Shaping a nanobody against a bacterial DNA-binding protein

Our target is a bacterial DNA-binding protein, or possibly one domain of it. The site combines part of a helix, neighboring strands and exposed loops, offering both hydrophobic side chains and backbone groups for hydrogen bonding.

The target sequence: MFTASDIIHSHTRANLLEDGDLVDVSALAREAGFKMPVAVTRAVWADCVAWSQDDTKRKHVPQDEQGRLWDVLFMARNFAARGGDANRVPFALHRVPREGRGHQARIVTLHMHIGPGDDAEPVITIMQPTED

The starting nanobody: QVQLQESGGGLVQAGGSLRLSCAASGSISSLRVMTWYRQAPGKQREWVATMWPNGKTLYASSVEGRFTLSRDNAKNTVYLQMNSLKPEDTAVYYCNLWTVVDEYWGQGTQVTVSS

Predicted structure:
Amino acid sequence: MFTASDIIHSHTRANLLEDGDLVDVSALAREAGFKMPVAVTRAVWADCVAWSQDDTKRKHVPQDEQGRLWDVLFMARNFAARGGDANRVPFALHRVPREGRGHQARIVTLHMHIGPGDDAEPVITIMQPTED
Amino acid sequence: QVQLQESGGGLVQAGGSLRLSCAASGSISSLRVMTWYRQAPGKQREWVATMWPNGKTLYASSVEGRFTLSRDNAKNTVYLQMNSLKPEDTAVYYCNLWTVVDEYWGQGTQVTVSS
Repeated sequence: MFTASDIIHSHTRANLLEDGDLVDVSALAREAGFKMPVAVTRAVWADCVAWSQDDTKRKHVPQDEQGRLWDVLFMARNFAARGGDANRVPFALHRVPREGRGHQARIVTLHMHIGPGDDAEPVITIMQPTED
Repeated sequence: QVQLQESGGGLVQAGGSLRLSCAASGSISSLRVMTWYRQAPGKQREWVATMWPNGKTLYASSVEGRFTLSRDNAKNTVYLQMNSLKPEDTAVYYCNLWTVVDEYWGQGTQVTVSS
């Protein structure tokens, strides 16, 4: 059970956003059809979203952050329709990894968590399976 | 298309009890968050309580210990048991349902607590 003191006592969502542990992606998420605020963790951003001109040169694949983020949000939205009685739902997408030598898209599994924001409103956090 | 219908409001003495119901009609197969809000005349809408998809509950501090959420999944209904009612609990109570991609509201049910 969530309590009001859990929201006040723990790391607030506002603090996590300010510190960069969460990245607010709500603007593009609304375009993908989300009605709740959406953030991704720093780890998800680094692996699935971040992309530089140096990455394009190394991988010989032109991409950008907005396109990569769209793929995350689009797949999260599609899997959300299949949800259930769980607050945490796995979903998968293909993205070109930033590390290694390969330039082909590879599958990755992420989790979408629905929980209370700082004002008890429902919010979505997209995270790696190993994150809390 | 989902429709929400609240019921169970009415007039009650301070210290009394009421049970509100929110029945959802239509197909609800996705993640869902069911919430009660209330609004007294001239005031902003106030969050009261939420039931999360896994059945866990969260309450506003002003009602914790007096109000209890429960649900009947077979009937797609959430209940708000309101005990030890106070005149300050007087408001129109609204049921809300969030899914990831949709939000629905009921029409509201009046609760009046006399002193």

Both chains are numbered sequentially, without an antibody scheme. Every structure and every effect on binding here is computed, not measured. Substitutions are always in the binder, and each mutant is built on and compared with the best design so far, the parent sequence.

1. We begin with P53Y in CDR2, where proline just grazes the target's G84–N87 loop. The mutant is likely to bind far less avidly than the parent sequence. No reliable pose emerges, so we can only suspect that an aromatic ring is too bulky here.

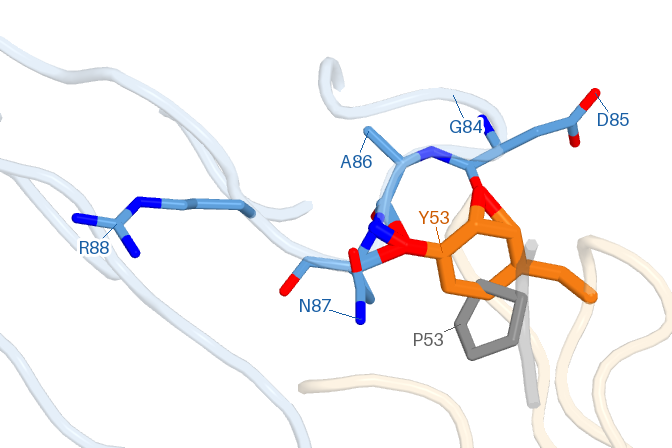
P53Y beside target residues G84–R88, with the old side chain gray, the new one orange and the target's residues blue. These views use one predicted model apiece and draw its polar contacts as dashes; the text follows the consensus of the predictions, so the two can differ.

2. Next is W52F+N54R+V101L. In CDR2, W52 rests on target I114, G115, P116 and P122, and N54 hydrogen-bonds to D85 and N87; in CDR3, V101 meets target R77. This mutant is predicted to be a weaker binder. F52 lets go of I114, L101 adds G33, and R54 keeps hydrogen bonding to D85 but not N87. That last loss may matter, though the substitutions cannot be separated.

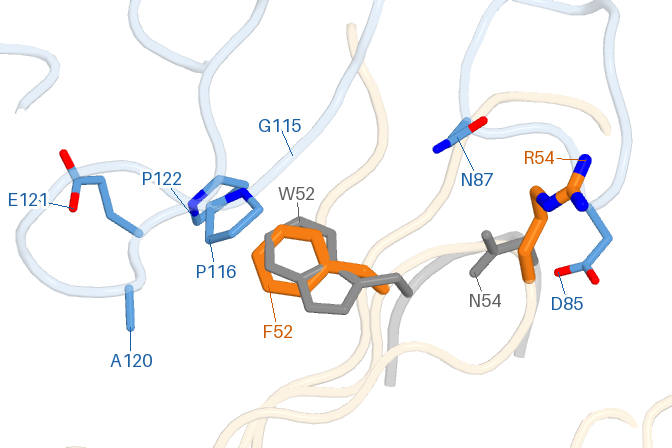
W52F and N54R with target D85, N87, G115, P116 and P122.

3. V100Y changes a CDR3 valine that nestles against target F34, A80 and I124 and makes a backbone hydrogen bond with K35. Per the model, binding moves sharply downward. Tyrosine reaches target V89, M112 and I114 but gives up F34 and the K35 bond. The larger ring probably pulls the backbone out of register.

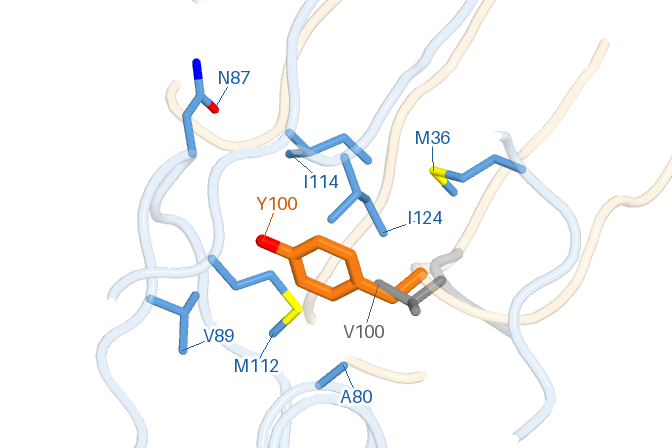
V100Y among target A80, V89, M112, I114 and I124.

4. In W52F+T57M+W98Y, W52 starts on the target's I114–P116 stretch and P122, T57 in CDR2 has no lasting contact, and W98 in CDR3 lies on K35, M36 and P122. The modelled mutant appears to underperform the parent sequence badly. F52 loses I114, Y98 loses K35, and M57 finds no partner. Shrinking both tryptophans may thin the packing, but none of the changes is isolated.

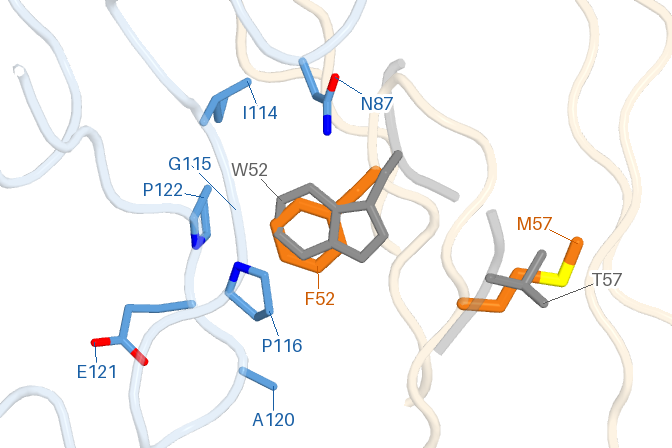
W52F and T57M near target I114–P116 and A120–P122.

5. N54Y alone replaces the asparagine that hydrogen-bonds to target D85 and N87. Predicted binding: greatly reduced. Tyrosine merely brushes those residues and the hydrogen bonds vanish, suggesting that a large ring cannot sit close against this polar loop.

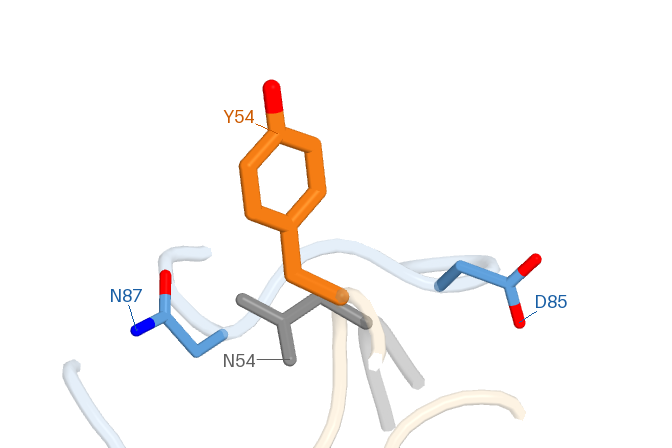
N54Y beside target D85 and N87.

6. Now take M34R+N54D+V101T. M34 in CDR1 has no stable target contact, N54 bonds to target D85 and N87, and V101 leans on R77. With these introduced, binding is expected to improve. D54 keeps the N87 hydrogen bonds but not the D85 one, T101 stays on R77, and R34 remains unengaged. Binder S30 also gains target G83, and binder T57 pairs its backbone with target F2. Aspartate's resemblance to asparagine plausibly preserves the fit, but the credit belongs to the set, which becomes our parent sequence.

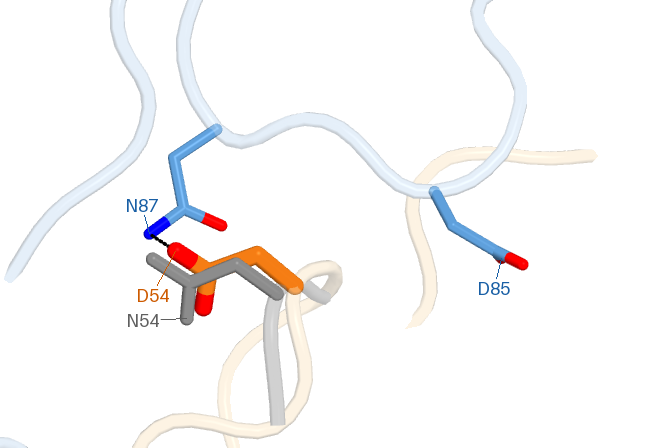
N54D beside target D85 and N87.

7. R32N+W52F+L58I alters an unengaged CDR1 arginine, the tryptophan now covering target F2, I114–P116 and P122, and a CDR2 leucine touching F2, I7 and P116. The mutant is likely to bind about as well as the parent sequence, which we keep. N32 stays free, F52 retains I114–P116, and I58 holds only P116. The other contacts seem dispensable, and W52F is evidently tolerable in this company.

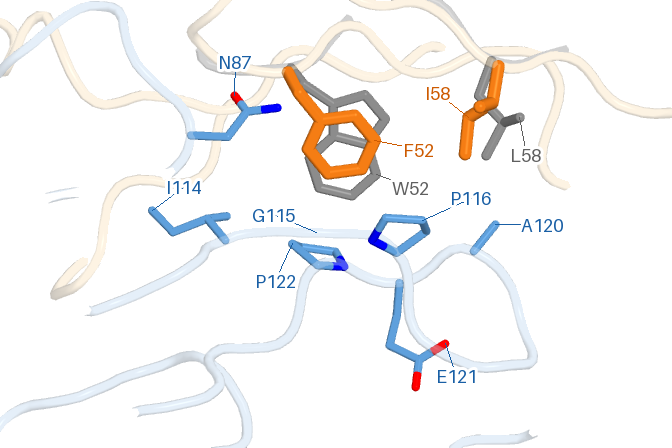
W52F and L58I near target I114–P116 and P122.

8. Consider L31P+D54G+T101S. L31 in CDR1 contacts target A80, G83, V89 and I114, D54 bonds to N87, and T101 touches R77. This is predicted to be an equally effective binder, and the parent sequence stays. P31 keeps G83 and I114, G54 trades N87 for a backbone bond to D85, and S101 barely reaches the target. New hydrogen bonds from binder S29 to the backbone of target A81, G83 and G84 may offset the losses.

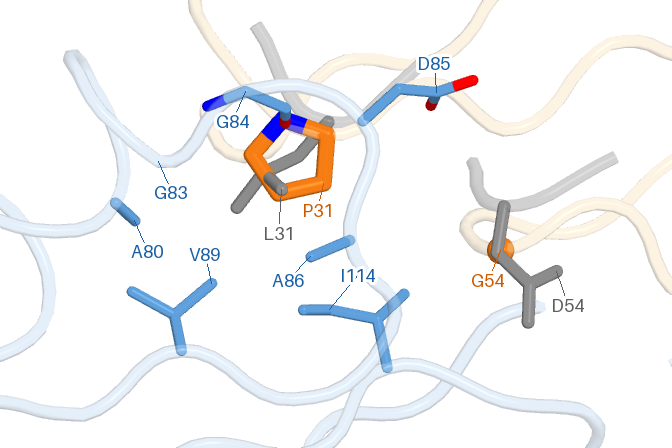
L31P and D54G with target A80, G83–A86, V89 and I114.

9. P53I replaces the proline skimming target D85, A86 and N87. Per the model, binding moves neither up nor down, so proline remains. Isoleucine settles against those residues, but binder L31 loses target A80 and G83, perhaps cancelling the gain.

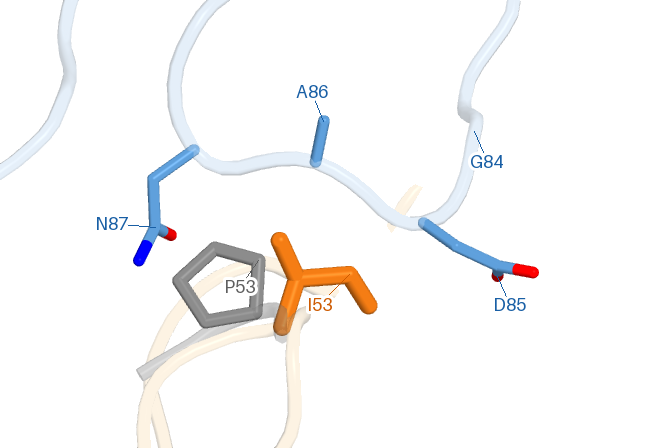
P53I beside target G84–N87.

10. K56S shortens a CDR2 lysine that lies against target M1 and F2. With it in place, the binder appears, in the model, to outbind the parent sequence. Serine only grazes target N87, and binder W52 also releases F2. No new contact explains the gain; perhaps a long, charged side chain is a burden beside the target's amino terminus. We carry K56S forward.

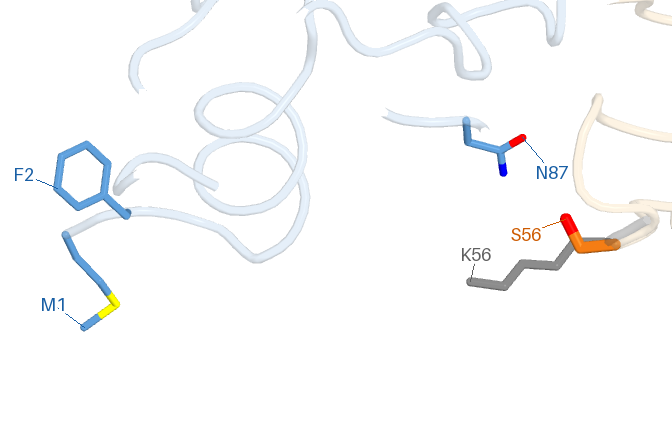
K56S with target M1, F2 and N87.

11. V100I adds a carbon to the valine that contacts target F34, A80 and I124 and bonds to K35. Predicted binding: unchanged, so valine stays. Isoleucine exchanges I124 for I114 while preserving F34, A80 and the K35 bond. Unlike tyrosine, a compact branched side chain seems to leave the backbone in place.

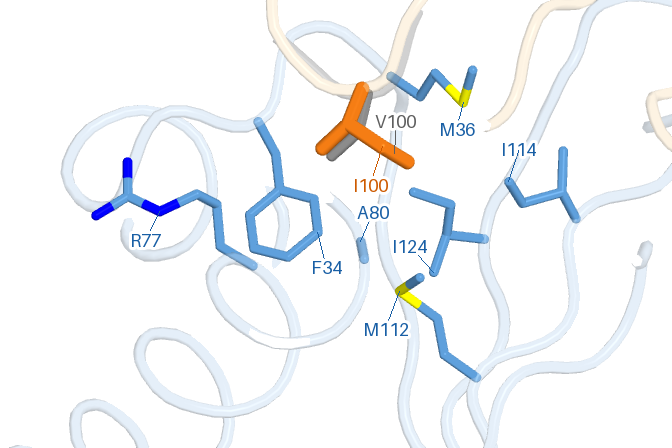
V100I among target F34, A80, I114 and I124.

12. L31I+L58F+V100K changes L31 on target A80, G83, V89 and I114, L58 on P116, and V100 on F34, A80 and I124. If these are introduced, binding is expected to weaken greatly. The model finds no convincing pose. Putting lysine's charge in a hydrophobic pocket is a plausible cause, though the other substitutions may contribute.

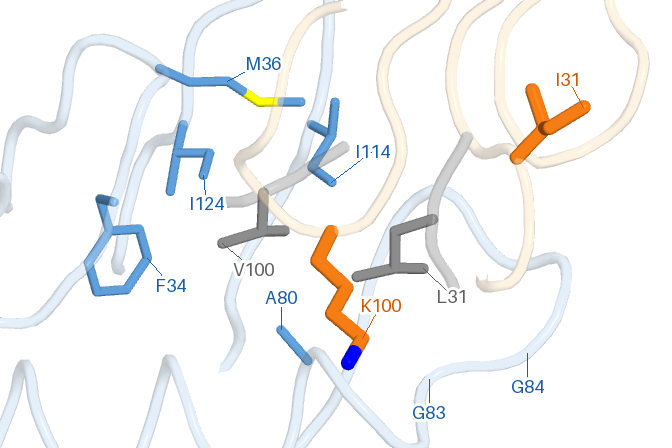
V100K and L31I laid onto the parent's pose, near target F34, A80, G83, I114 and I124.

13. S30T+L31T+V33P lies wholly in CDR1. S30 hydrogen-bonds to the backbone of target A81, L31 covers the patch around V89 and I114, and V33 touches P122. The mutant is likely to bind far less avidly than the parent sequence. With no dependable pose, we can only guess that polar threonine suits that patch poorly or that proline distorts the loop.

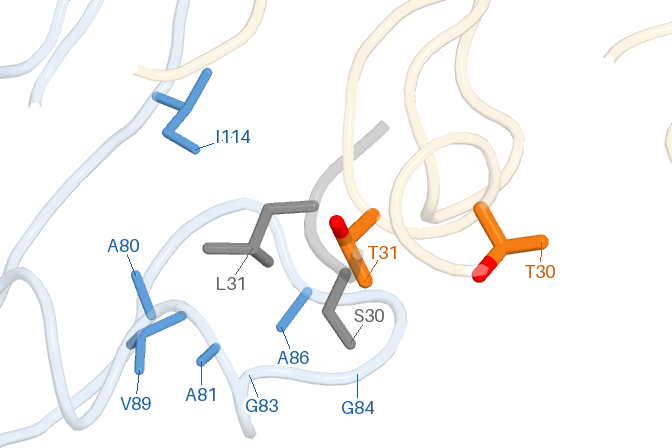
L31T and S30T laid onto the parent's pose, near target A80, A81, G83, V89 and I114.

14. W98E puts an acid in place of the ring lying on target K35, M36 and P122. The result is predicted to be an equally effective binder, and we retain tryptophan. Glutamate keeps only M36, and binder E103 loses target K35. The contacts do not explain this tolerance, but the large ring seems optional.

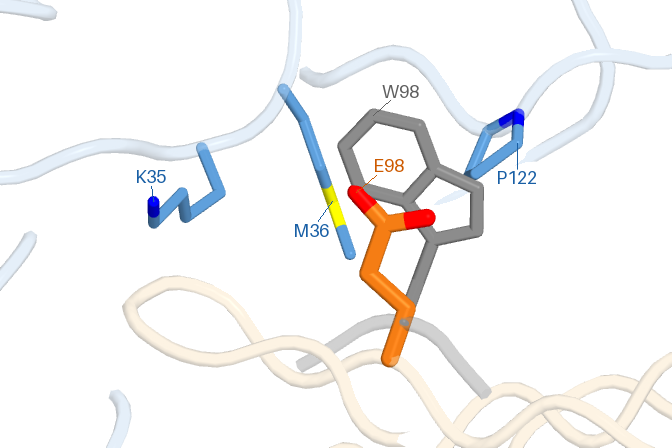
W98E with target K35, M36 and P122.

15. P53L again replaces the proline lightly touching target D85–N87. Per the model, binding moves downward. Leucine contacts target A86, N87 and I114 and gains a backbone hydrogen bond to N87, while binder S30 loses its bond to A81. As with isoleucine, added bulk here may unsettle CDR1, this time at a net cost.

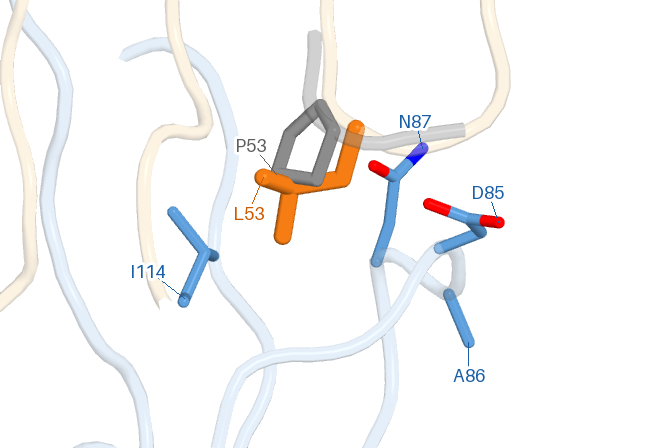
P53L with target D85–N87 and I114.

16. In V33L+D54T+T99I, V33 starts on target P122, D54 bonds to N87, and T99 in CDR3 just brushes K35 and M36. The modelled binder appears to underperform the parent sequence by a wide margin. No trustworthy pose results, so the cause is unclear; crowding at 33 or 99 and lost hydrogen bonds at 54 are candidates.

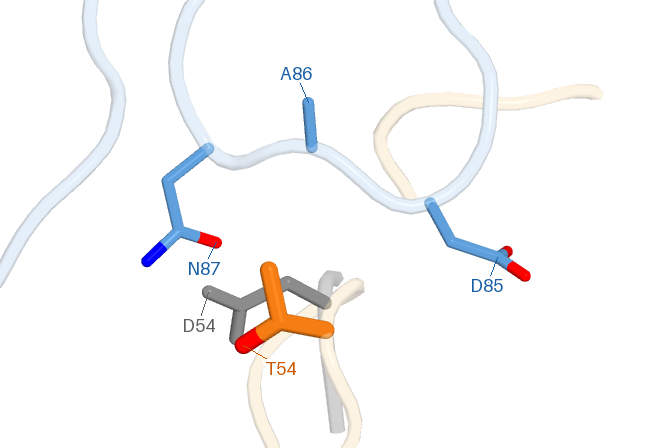
D54T beside target D85–N87.

17. S30Y+T50W+P53I enlarges the serine bonded to target A81, a threonine grazing A120, and the proline beside D85–N87. Predicted binding: greatly reduced. Y30 spreads over target A81–G83, W50 covers G115, P116 and A120–P122, and I53 meets D85. But the pose shifts, and binder L31 loses target A80, G83 and V89. Since P53I alone is neutral, the new rings probably pry the binder out of place.

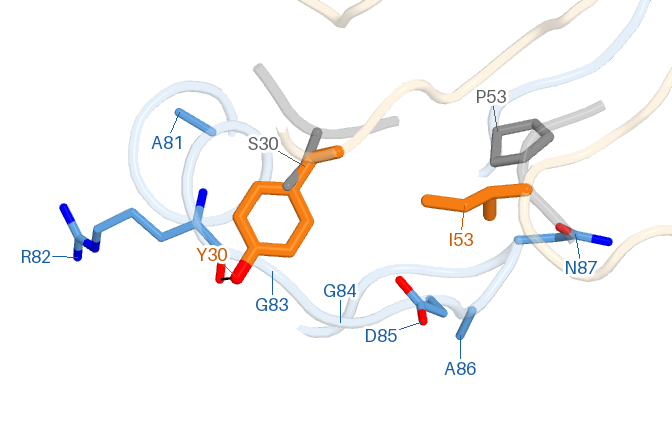
S30Y and P53I along target A81–N87.

18. D54T alone replaces the aspartate hydrogen-bonded to target N87. If it is introduced, binding is expected to weaken. Threonine touches target A86 and N87 without hydrogen bonding to either. Packing seems a poor substitute for those bonds, whereas the glycine mutant made new backbone bonds instead.

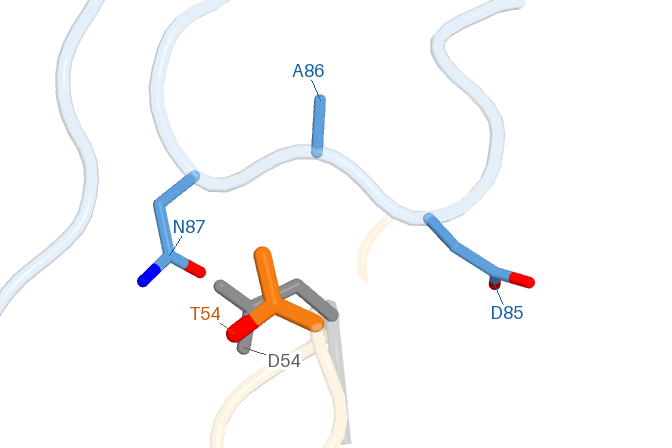
D54T beside target D85, A86 and N87.

The best design overall is mutant 10, carrying M34R+N54D+K56S+V101T. It has a confidently modelled interface and is predicted to bind far better than the starting nanobody.

Its sequence: QVQLQESGGGLVQAGGSLRLSCAASGSISSLRVRTWYRQAPGKQREWVATMWPDGSTLYASSVEGRFTLSRDNAKNTVYLQMNSLKPEDTAVYYCNLWTVTDEYWGQGTQVTVSS

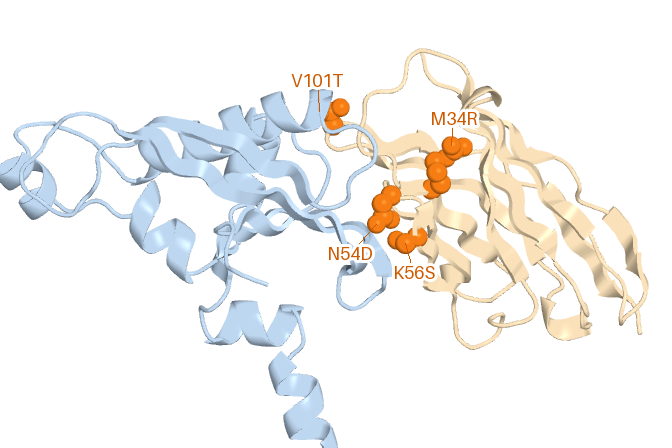
The final complex, with the target pale blue, the binder pale orange and the side chains that differ from the start as orange spheres.

So what does this target want? The predictions favor a compact, branched hydrophobe, valine or isoleucine, at binder position 100, seated against target F34 and A80 with its backbone bonded to K35. They favor aspartate or asparagine at 54 to hydrogen-bond with target N87, with glycine tolerated when other bonds appear, and serine over lysine at 56. The best design also holds target V89 and I114 with L31, the I114–P116 stretch with aromatic W52, and the A81 backbone with S30, although those positions are only varied in combination. Position 98 is more forgiving than its contacts suggest.

The predictions argue against tyrosine at 53, 54 or 100, leucine at 53 and threonine at 54, and less certainly against lysine at 100 or large rings at 30 and 50. Throughout, they favor side chains that fit without disturbing their neighbors over those that simply touch more of the target.